Interviewer: The target is a dehydratase from Pseudomonadota: MNEELYEEIQVGFHLPAFQAPPVSRQALAIYCGASGDHNPIHVDIDFAKSAGLDDVIAHGMLVMAYAGRMLTNWMPQSSIKNFDIRFLNMTEIGEKICSNGVVREKFIEANQKFLVVEVLAKGQDGLSKLSGSATLSFP

The starting antibody Fv, numbered sequentially along each chain, is: VH: QVKLQQSGAEFVKAGASVKLSCKTSGYTLNKLSMHWVKQSPGQGLEWIGEIYAKFDFINYNQKFKGKATLTVDKSSSTAYMHLNSLTSEDSAVYYCTSVKRGKFSWGQGTTVTVSS VL: DIELTQSPLSLPVSLGDQASISCTSSQSVLTVFGYEFIHWYLQKPGQSPKLLIYTGSPDHSGVPDRFSGSGSGTDFTLKISRVEAADLGIYFCSQTFFIPQTFGGGTKLEIK

Computed backbone of the complex, before any changes:
């Protein structure tokens, strides 16, 4: 993350993609404990069925964490100054989520260099799960 | 089962615009991810973009930004694609498709023919 | 954008033959099950493409078991163990791993 890297990155540059493991009940249980999000829709199949679903669904924030992993695989976490997303579709057990990012803007503000990355996470069928943007700083 | 019915063939002059329609039935359009695909002569397929009306989400292939505009009319359960500034390179069959958790539906296609 | 290169462009066969169609990605699909992001479509004359193989499984969506998908990294294959008349047409591969989604150029399966 130096001036040379920033200058080489052009608008339209694709970040390395990140493919998460298949969504599993174990992953949801672990995330439930780690995140403090204890909503039974994510871990209790009887509750999910009573709510009209076929099975439990992944936490939206877990899918956001996958997109965040794509960013931190590329740049230090401290460089992420803003990360805004919206959720588009529920993520079911067994889905394989792939996160992609594209540089959409480069700008300088108060002598600090920034990139804006458009973020999209999709299942293996191409159905979008979340979309948004992240602003990354460069020294 | 989602069914997609596309509008009829279009014969237009270069420089004109066209608006293609895709009427849905068998499921609520508001809850579908609607995609558009171009099939050029010689069978090349290109993804144009997607629209998900529930969230006002639209995502374009960069190649088609400025060329295509995707919209939805929820009251008529119809998705639209507007193509502007047509050239002969826009002559193709255009498909609408829908995706719902591994289930794919394709419209029958709309042929657009652009003349000079 | 990720380019998918199909070969052969034309595959003449006799009914009952085994057929194999290749799809090569310009970048590696980084997964343990990379072929699950490769989908195969069959398009018959005058029709829209129809999904044949979803996530590499012929059992999904009622696809006959004589169709199978495999591969990893950059190289993916659709195999047809016994070609029937209903299988003739143009086959396209597609990838959903990278953005934008892209398609192969097609392989025409036709009678010798």
């Amino acid at each position: 993350m130096n001036e040379e890297l920033y200058e080489e990155i052009q608008v339209g540059f694709h970040l390395p993609a990140f493919q998460a493991p298949p969504v599993s009940r174990q992953a949801l249980a672990i995330y439930c404990g780690a995140s403090g999000d204890h909503n039974p829709i994510h871990v209790d199949i009887d509750f999910a069925k009573s709510a009209g679903l076929d099975d439990v669904i992944a936490h939206g924030m877990l899918v956001m964490a996958y997109a965040g992993r794509m960013l931190t695989n590329w740049m230090p976490q401290s460089s992420i100054k803003n990360f805004d997303i919206r959720f588009l579709n529920m993520t079911e057990i067994g889905e394989k989520i792939c996160s992609n990012g594209v540089v959409r803007e480069k700008f300088i503000e108060a002598n600090q260099k920034f990139l804006v990355v458009e973020v999209l996470a999709k299942g293996q069928d191409g159905l979008s799960k979340l979309s948004g943007s992240a602003t990354l700083s460069f020294p | 089962q989602v069914k997609l019915q596309q509008s009829g063939a279009e014969f237009v002059k270069a420089g004109a615009s066209v608006k293609l329609s895709c009427k849905t039935s068998g499921y609520t359009l508001n809850k579908l991810s609607m995609h558009w695909v171009k099939q050029s002569p010689g069978q090349g397929l290109e993804w144009i973009g997607e629209i998900y009306a529930k969230f006002d989400f639209i995502n374009y292939n960069q190649k088609f930004k400025g060329k295509a505009t995707l919209t939805v009319d929820k009251s008529s359960s119809t998705a639209y694609m507007h193509l502007n500034s047509l050239t002969s390179e826009d002559s193709a069959v255009y498909y609408c498709t829908s995706v719902k958790r591994g289930k794919f539906s394709w419209g029958q296609g709309t042929t657009v023919t652009v003349s000079s | 954008d990720i380019e998918l290169t199909q070969s052969p462009l034309s595959l003449p066969v006799s009914l009952g033959d085994q057929a194999s169609i290749s799809c090569t990605s310009s970048q590696s699909v980084l997964t343990v099950f990379g072929y699950e992001f490769i989908h195969w479509y069959l398009q018959k004359p005058g029709q829209s493409p129809k999904l044949l193989i979803y996530t590499g499984s012929p059992d999904h969506s009622g696809v006959p078991d004589r169709f199978s998908g495999s591969g990893s990294g950059t190289d993916f294959t659709l195999k047809i163990s016994r070609v029937e008349a209903a299988d003739l047409g143009i086959y396209f591969c597609s990838q959903t791993f990278f953005i934008p989604q892209t398609f192969g150029g097609g392989t025409k399966l036709e009678i010798k």

All structures and binding effects here are computed, and only experiments could confirm them.

What does light-chain p.Val32Asp/p.Phe98Gln do?

Designer: The pair is predicted to boost binding. In CDR-L3, Phe98 only grazes target Asn100, whereas Gln98 rests against target His14. Position 32, in CDR-L1, has no stable contact either way, and light-chain Phe97 leaves target Gln19. The His14 contact may help, but neither edit is tested alone. Both enter the parent sequence.

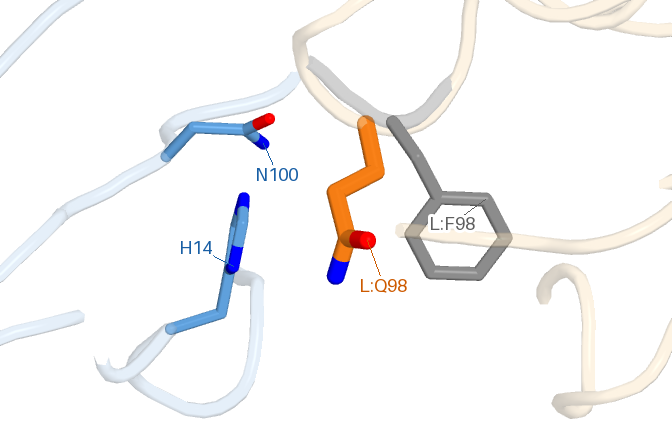
Light-chain p.Phe98Gln near target His14 and Asn100, with the old side chain gray, the new one orange and target residues blue. These views use one predicted model apiece and draw its polar contacts as dashes; only those that persist from model to model count as bonds in the text.

Interviewer: And light-chain p.Thr96Val, also in CDR-L3?

Designer: It is predicted to bind more tightly and is kept. Threonine hydrogen-bonds to the backbone of target Gln124; valine, similar in size but nonpolar, sits against target Gly126. Heavy-chain Arg101 gains a salt bridge to target Asp125, though it also nears the like-charged target Lys129. A snug fit seems to matter more here than the hydroxyl.

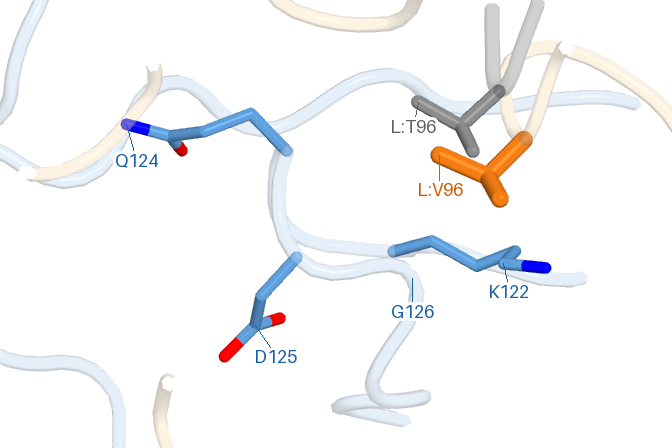
Light-chain p.Thr96Val with target Lys122, Gln124, Asp125 and Gly126.

Interviewer: What about light-chain p.Phe33Glu, in CDR-L1?

Designer: It is predicted to be tolerated, and the parent sequence stays. The ring lies against target Gln19, Pro22 and Lys96, while glutamate meets Pro21 instead. Heavy-chain contacts with target Leu88 and Leu127 also lapse. The contacts don't explain why these losses cost so little.

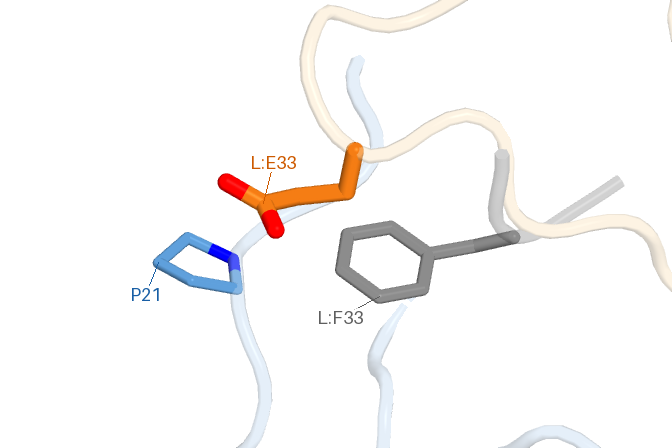
Light-chain p.Phe33Glu beside target Pro21, with the old binder laid onto the new pose.

Interviewer: How does heavy-chain p.Phe57Ser/p.Val99Pro fare?

Designer: It is predicted to bind far more weakly, so it is dropped. In the parent sequence, Phe57 of CDR-H2 covers target Leu88 and Ser131, and Val99 of CDR-H3 meets target Leu127. The variant has no reliable modelled position. Serine removes a large hydrophobic surface and proline constrains the backbone, so either could be responsible.

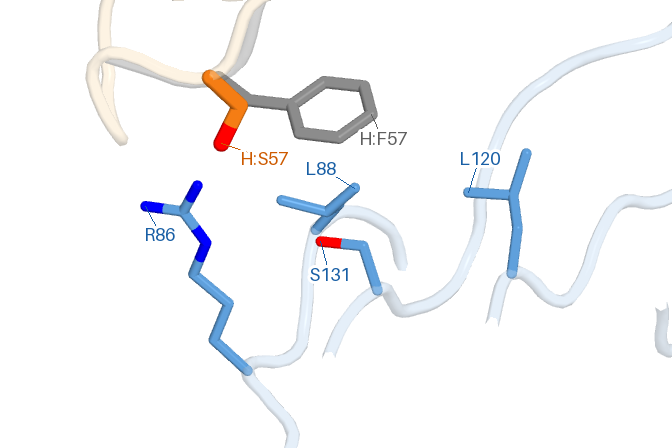
Heavy-chain p.Phe57Ser, laid onto the earlier design's pose, with target Arg86, Leu88, Leu120 and Ser131.

Interviewer: Suppose heavy-chain p.Phe57Ser comes with light-chain p.Tyr54Asn/p.Ile99Leu?

Designer: That is predicted to be severely damaging and is not kept. Besides heavy-chain Phe57, it alters light-chain framework Tyr54, which lies against target Gln124 and Asp125, and CDR-L3 Ile99, which touches target Leu120. Again the complex cannot be modelled with confidence. The shared serine edit is a suspect, but it never appears alone.

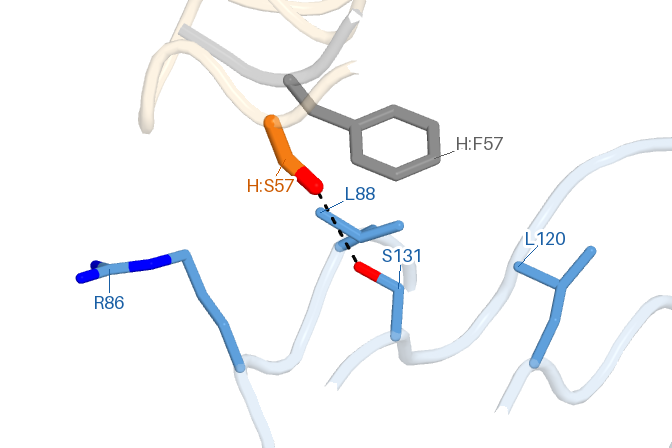
Heavy-chain p.Phe57Ser with target Arg86, Leu88, Leu120 and Ser131.

Interviewer: What happens with light-chain p.Phe33Leu?

Designer: It underperforms in silico, so phenylalanine stays. Leucine trades the ring's contacts with target Gln19, Pro22 and Lys96 for Pro21. Glutamate makes the same trade without a clear penalty, so those losses don't explain the difference. Hydrophobicity alone seems insufficient here.

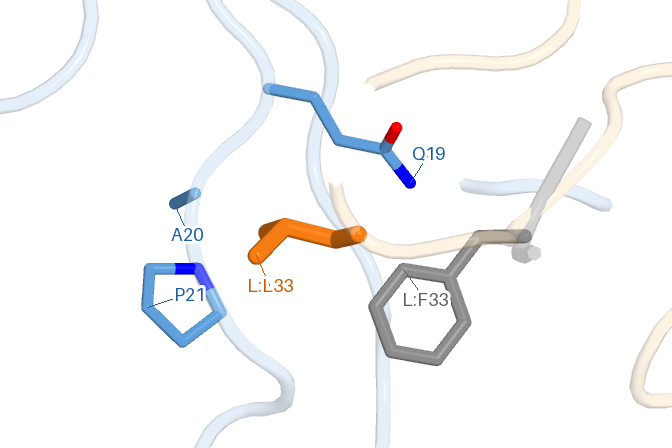
Light-chain p.Phe33Leu near target Gln19, Ala20 and Pro21, with the old binder laid onto the new pose.

Interviewer: And heavy-chain p.Glu50Gln/p.Phe57Tyr, both in CDR-H2?

Designer: Binding is predicted to be much worse, and the pair is discarded. In the parent sequence, Glu50 only brushes target Ser128, while Phe57 covers target Leu88 and Ser131. No dependable arrangement emerges for the variant. Losing a charge or adding a hydroxyl beside a hydrophobic patch might be the cause.

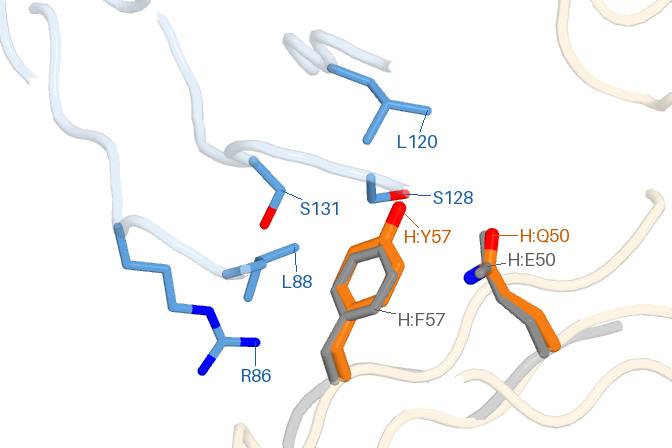
Heavy-chain p.Glu50Gln/p.Phe57Tyr with target Arg86, Leu88, Leu120, Ser128 and Ser131.

Interviewer: What comes of light-chain p.Glu36Asp/p.His60Tyr?

Designer: This is predicted to be advantageous, and both edits carry forward. In CDR-L1, Glu36 forms a salt bridge with target Lys96; the shorter Asp36 instead hydrogen-bonds through the backbone with target Gln124. Position 60, in CDR-L2, has no lasting contact before or after. Light-chain Leu30, Asp32 and Phe33 gain contacts with target Ala17, Gln19 and Ala20 respectively, though Phe33 leaves Lys96. CDR-L1 may be settling into a better fit, but the credit cannot be divided.

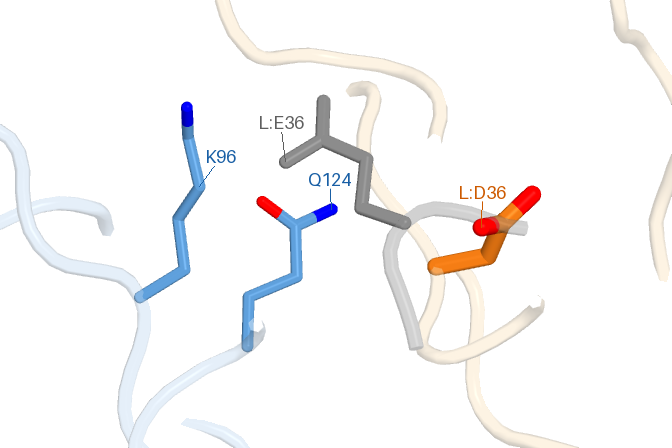
Light-chain p.Glu36Asp with target Lys96 and Gln124.

Interviewer: How about light-chain p.Asp32Ser/p.Tyr54Lys?

Designer: The pair is predicted to diminish binding sharply and is set aside. Asp32's backbone hydrogen bond with target Gln19 disappears, and light-chain Leu30 loses target Ala17 and Gln19. Where Tyr54 lies against target Gln124 and Asp125, lysine scarcely reaches Asp125, despite its opposite charge. New heavy-chain salt bridges elsewhere apparently cannot make up for the looser light-chain fit.

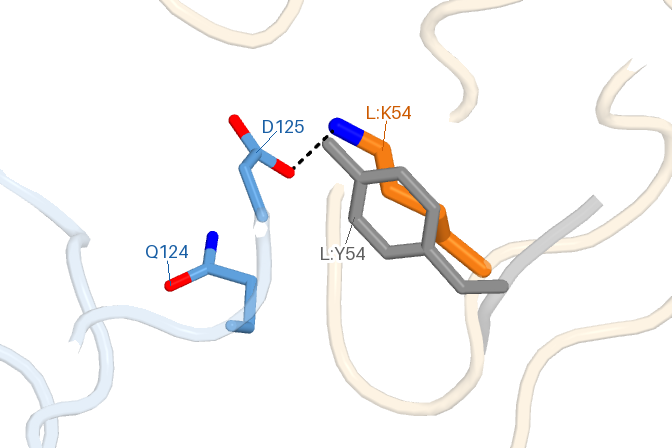
Light-chain p.Tyr54Lys with target Gln124 and Asp125.

Interviewer: What of heavy-chain p.Tyr52Glu/p.Val99Leu with light-chain p.Ile99Ser?

Designer: This combination outperforms in silico and becomes the parent sequence. In CDR-H2, Glu52 keeps the hydrogen bond to target Asn89 without the ring's surface contact, and heavy-chain Phe55 now leans on Asn89. The longer heavy-chain Leu99 extends valine's contact with target Leu127 to Asp125 and Gly126. Light-chain Ser99 gives up isoleucine's hold on target Leu120, only skimming it and His14. Heavy-chain Glu50 also gains a salt bridge to target Lys122. Fuller coverage of the Asp125 loop plausibly helps, though no edit is isolated.

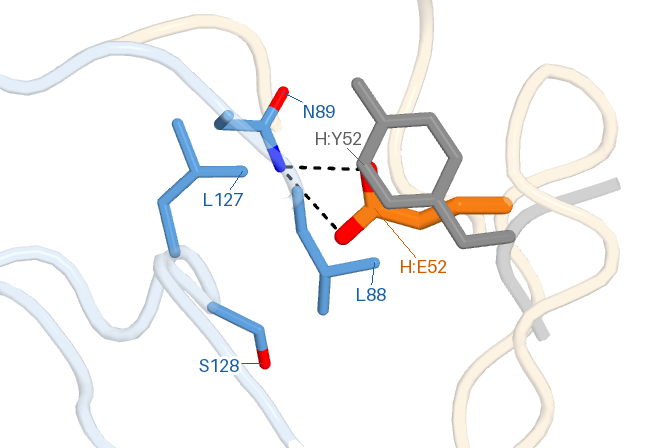
Heavy-chain p.Tyr52Glu with target Leu88, Asn89, Leu127 and Ser128.

Interviewer: And heavy-chain p.Phe55Val with light-chain p.Thr31Ala?

Designer: The variant is predicted to bind far worse and goes no further. In CDR-H2, Val55 retains the backbone hydrogen bond with target Arg86 and the Leu88 contact, but loses Asn89. In CDR-L1, threonine and alanine alike only graze target Gln19, yet light-chain Leu30 and Tyr35 lose interactions with it as Phe97 gains one. Either the smaller heavy-chain side chain or a disturbed CDR-L1 could account for this.

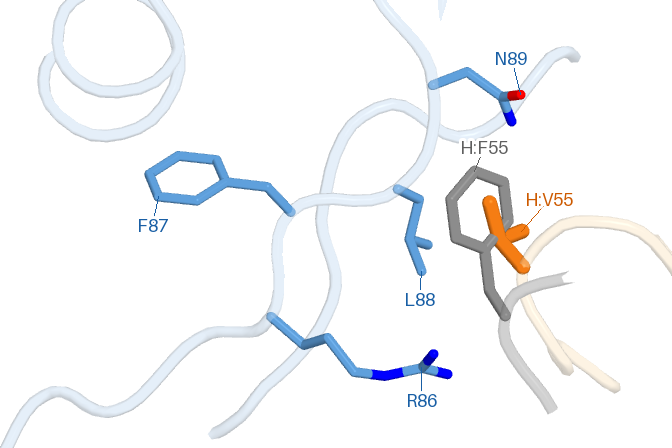
Heavy-chain p.Phe55Val with target Arg86, Phe87, Leu88 and Asn89.

Interviewer: What does heavy-chain p.Phe104Tyr do alongside light-chain p.Tyr54His?

Designer: Predicted binding is essentially unchanged, so the parent sequence stands. In CDR-H3, Phe104 rests against target Asp125, while tyrosine's hydroxyl hydrogen-bonds to that residue's backbone. Light-chain His54 preserves the contacts with target Gln124 and Asp125. Both positions keep a flat ring, which may be what this loop needs.

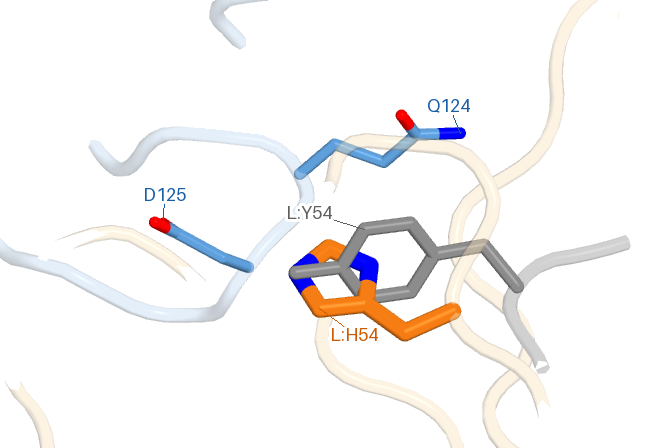
Light-chain p.Tyr54His with target Gln124 and Asp125.

Interviewer: What about light-chain p.Leu30Ile/p.Tyr35Phe, within CDR-L1?

Designer: These are predicted to be tolerated, with no clear gain, and are not adopted. Leu30 contacts target Ala17 and Gln19, whereas isoleucine just brushes Gln19. Tyr35 touches target Gln19, Pro22 and Lys96 and hydrogen-bonds with Gln19 and Ala20; phenylalanine has no persistent contact. Light-chain Asp32 and Asp36 also lose hydrogen bonds. Light-chain Thr31 and Phe97 pick up target Gln19, which may compensate, but the contacts don't fully explain the result.

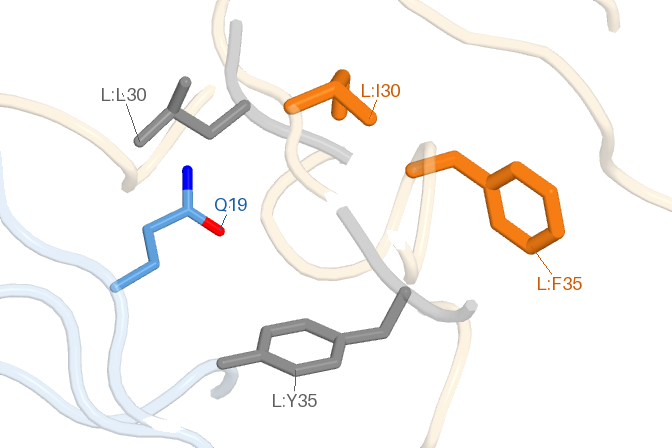
Light-chain p.Leu30Ile/p.Tyr35Phe near target Gln19, with the old binder laid onto the new pose.

Interviewer: And heavy-chain p.Glu52Tyr/p.Phe57Tyr with light-chain p.Tyr54Arg?

Designer: That variant is predicted to bind more weakly and is not retained. Heavy-chain Tyr52 keeps the hydrogen bond to target Asn89 and displaces, it seems, heavy-chain Phe55 from that residue. Heavy-chain Tyr57 holds target Leu88 and Ser131 but loses Leu120 and Ser128, and the salt bridge from heavy-chain Glu50 to target Lys122 disappears. Light-chain Arg54 makes only glancing contact with target Gln124 and Asp125, much as lysine does with Asp125. Any of these losses could contribute.

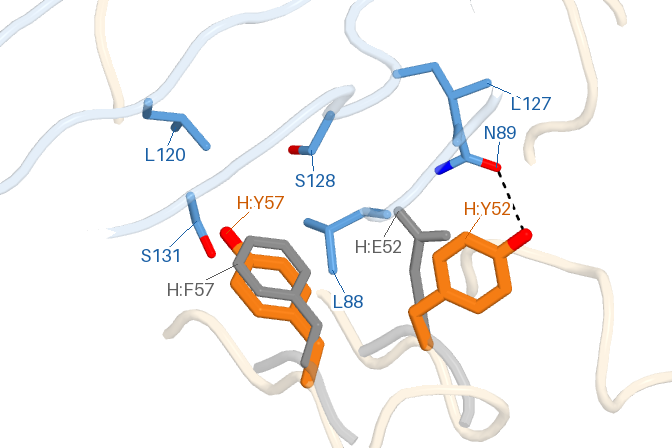
Heavy-chain p.Glu52Tyr/p.Phe57Tyr with target Leu88, Asn89, Leu120, Leu127, Ser128 and Ser131.

Interviewer: Which design comes out best overall?

Designer: The one carrying heavy-chain p.Tyr52Glu/p.Val99Leu and light-chain p.Val32Asp/p.Glu36Asp/p.His60Tyr/p.Thr96Val/p.Phe98Gln/p.Ile99Ser. It is predicted to bind far more tightly than the start, with a confidently modelled interface: VH: QVKLQQSGAEFVKAGASVKLSCKTSGYTLNKLSMHWVKQSPGQGLEWIGEIEAKFDFINYNQKFKGKATLTVDKSSSTAYMHLNSLTSEDSAVYYCTSLKRGKFSWGQGTTVTVSS VL: DIELTQSPLSLPVSLGDQASISCTSSQSVLTDFGYDFIHWYLQKPGQSPKLLIYTGSPDYSGVPDRFSGSGSGTDFTLKISRVEAADLGIYFCSQVFQSPQTFGGGTKLEIK

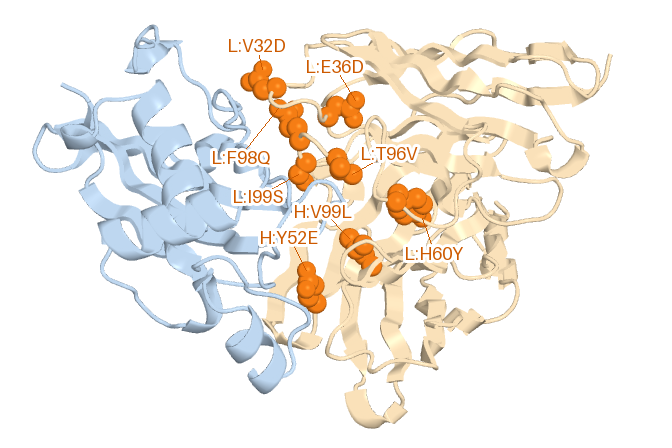
The final complex, with the target pale blue, the binder pale orange and side chains that differ from the start as orange spheres.

Interviewer: What does this target want from a binder?

Designer: The predictions favor close coverage of the target loop from Gln124 to Leu127, using nonpolar light-chain Val96 and heavy-chain Leu99, with rings at light-chain 54 and heavy-chain 104. Around target Leu88, they favor phenylalanines at heavy-chain 55 and 57, with Glu52 hydrogen-bonding to target Asn89. Heavy-chain Glu50 pairs with target Lys122, and heavy-chain Arg101 with target Glu92 and Glu95. In the light chain, Asp32, Phe33 and Asp36 accompany a good fit around target Gln19 and Gln124, while Gln98 meets target His14.

The predictions argue against leucine at light-chain 33. Less certainly, since these edits come in groups, they discourage shrinking or hydroxylating heavy-chain Phe57, shrinking heavy-chain Phe55, neutralizing heavy-chain Glu50, putting proline at heavy-chain 99, or replacing the ring at light-chain 54 with asparagine, lysine or arginine.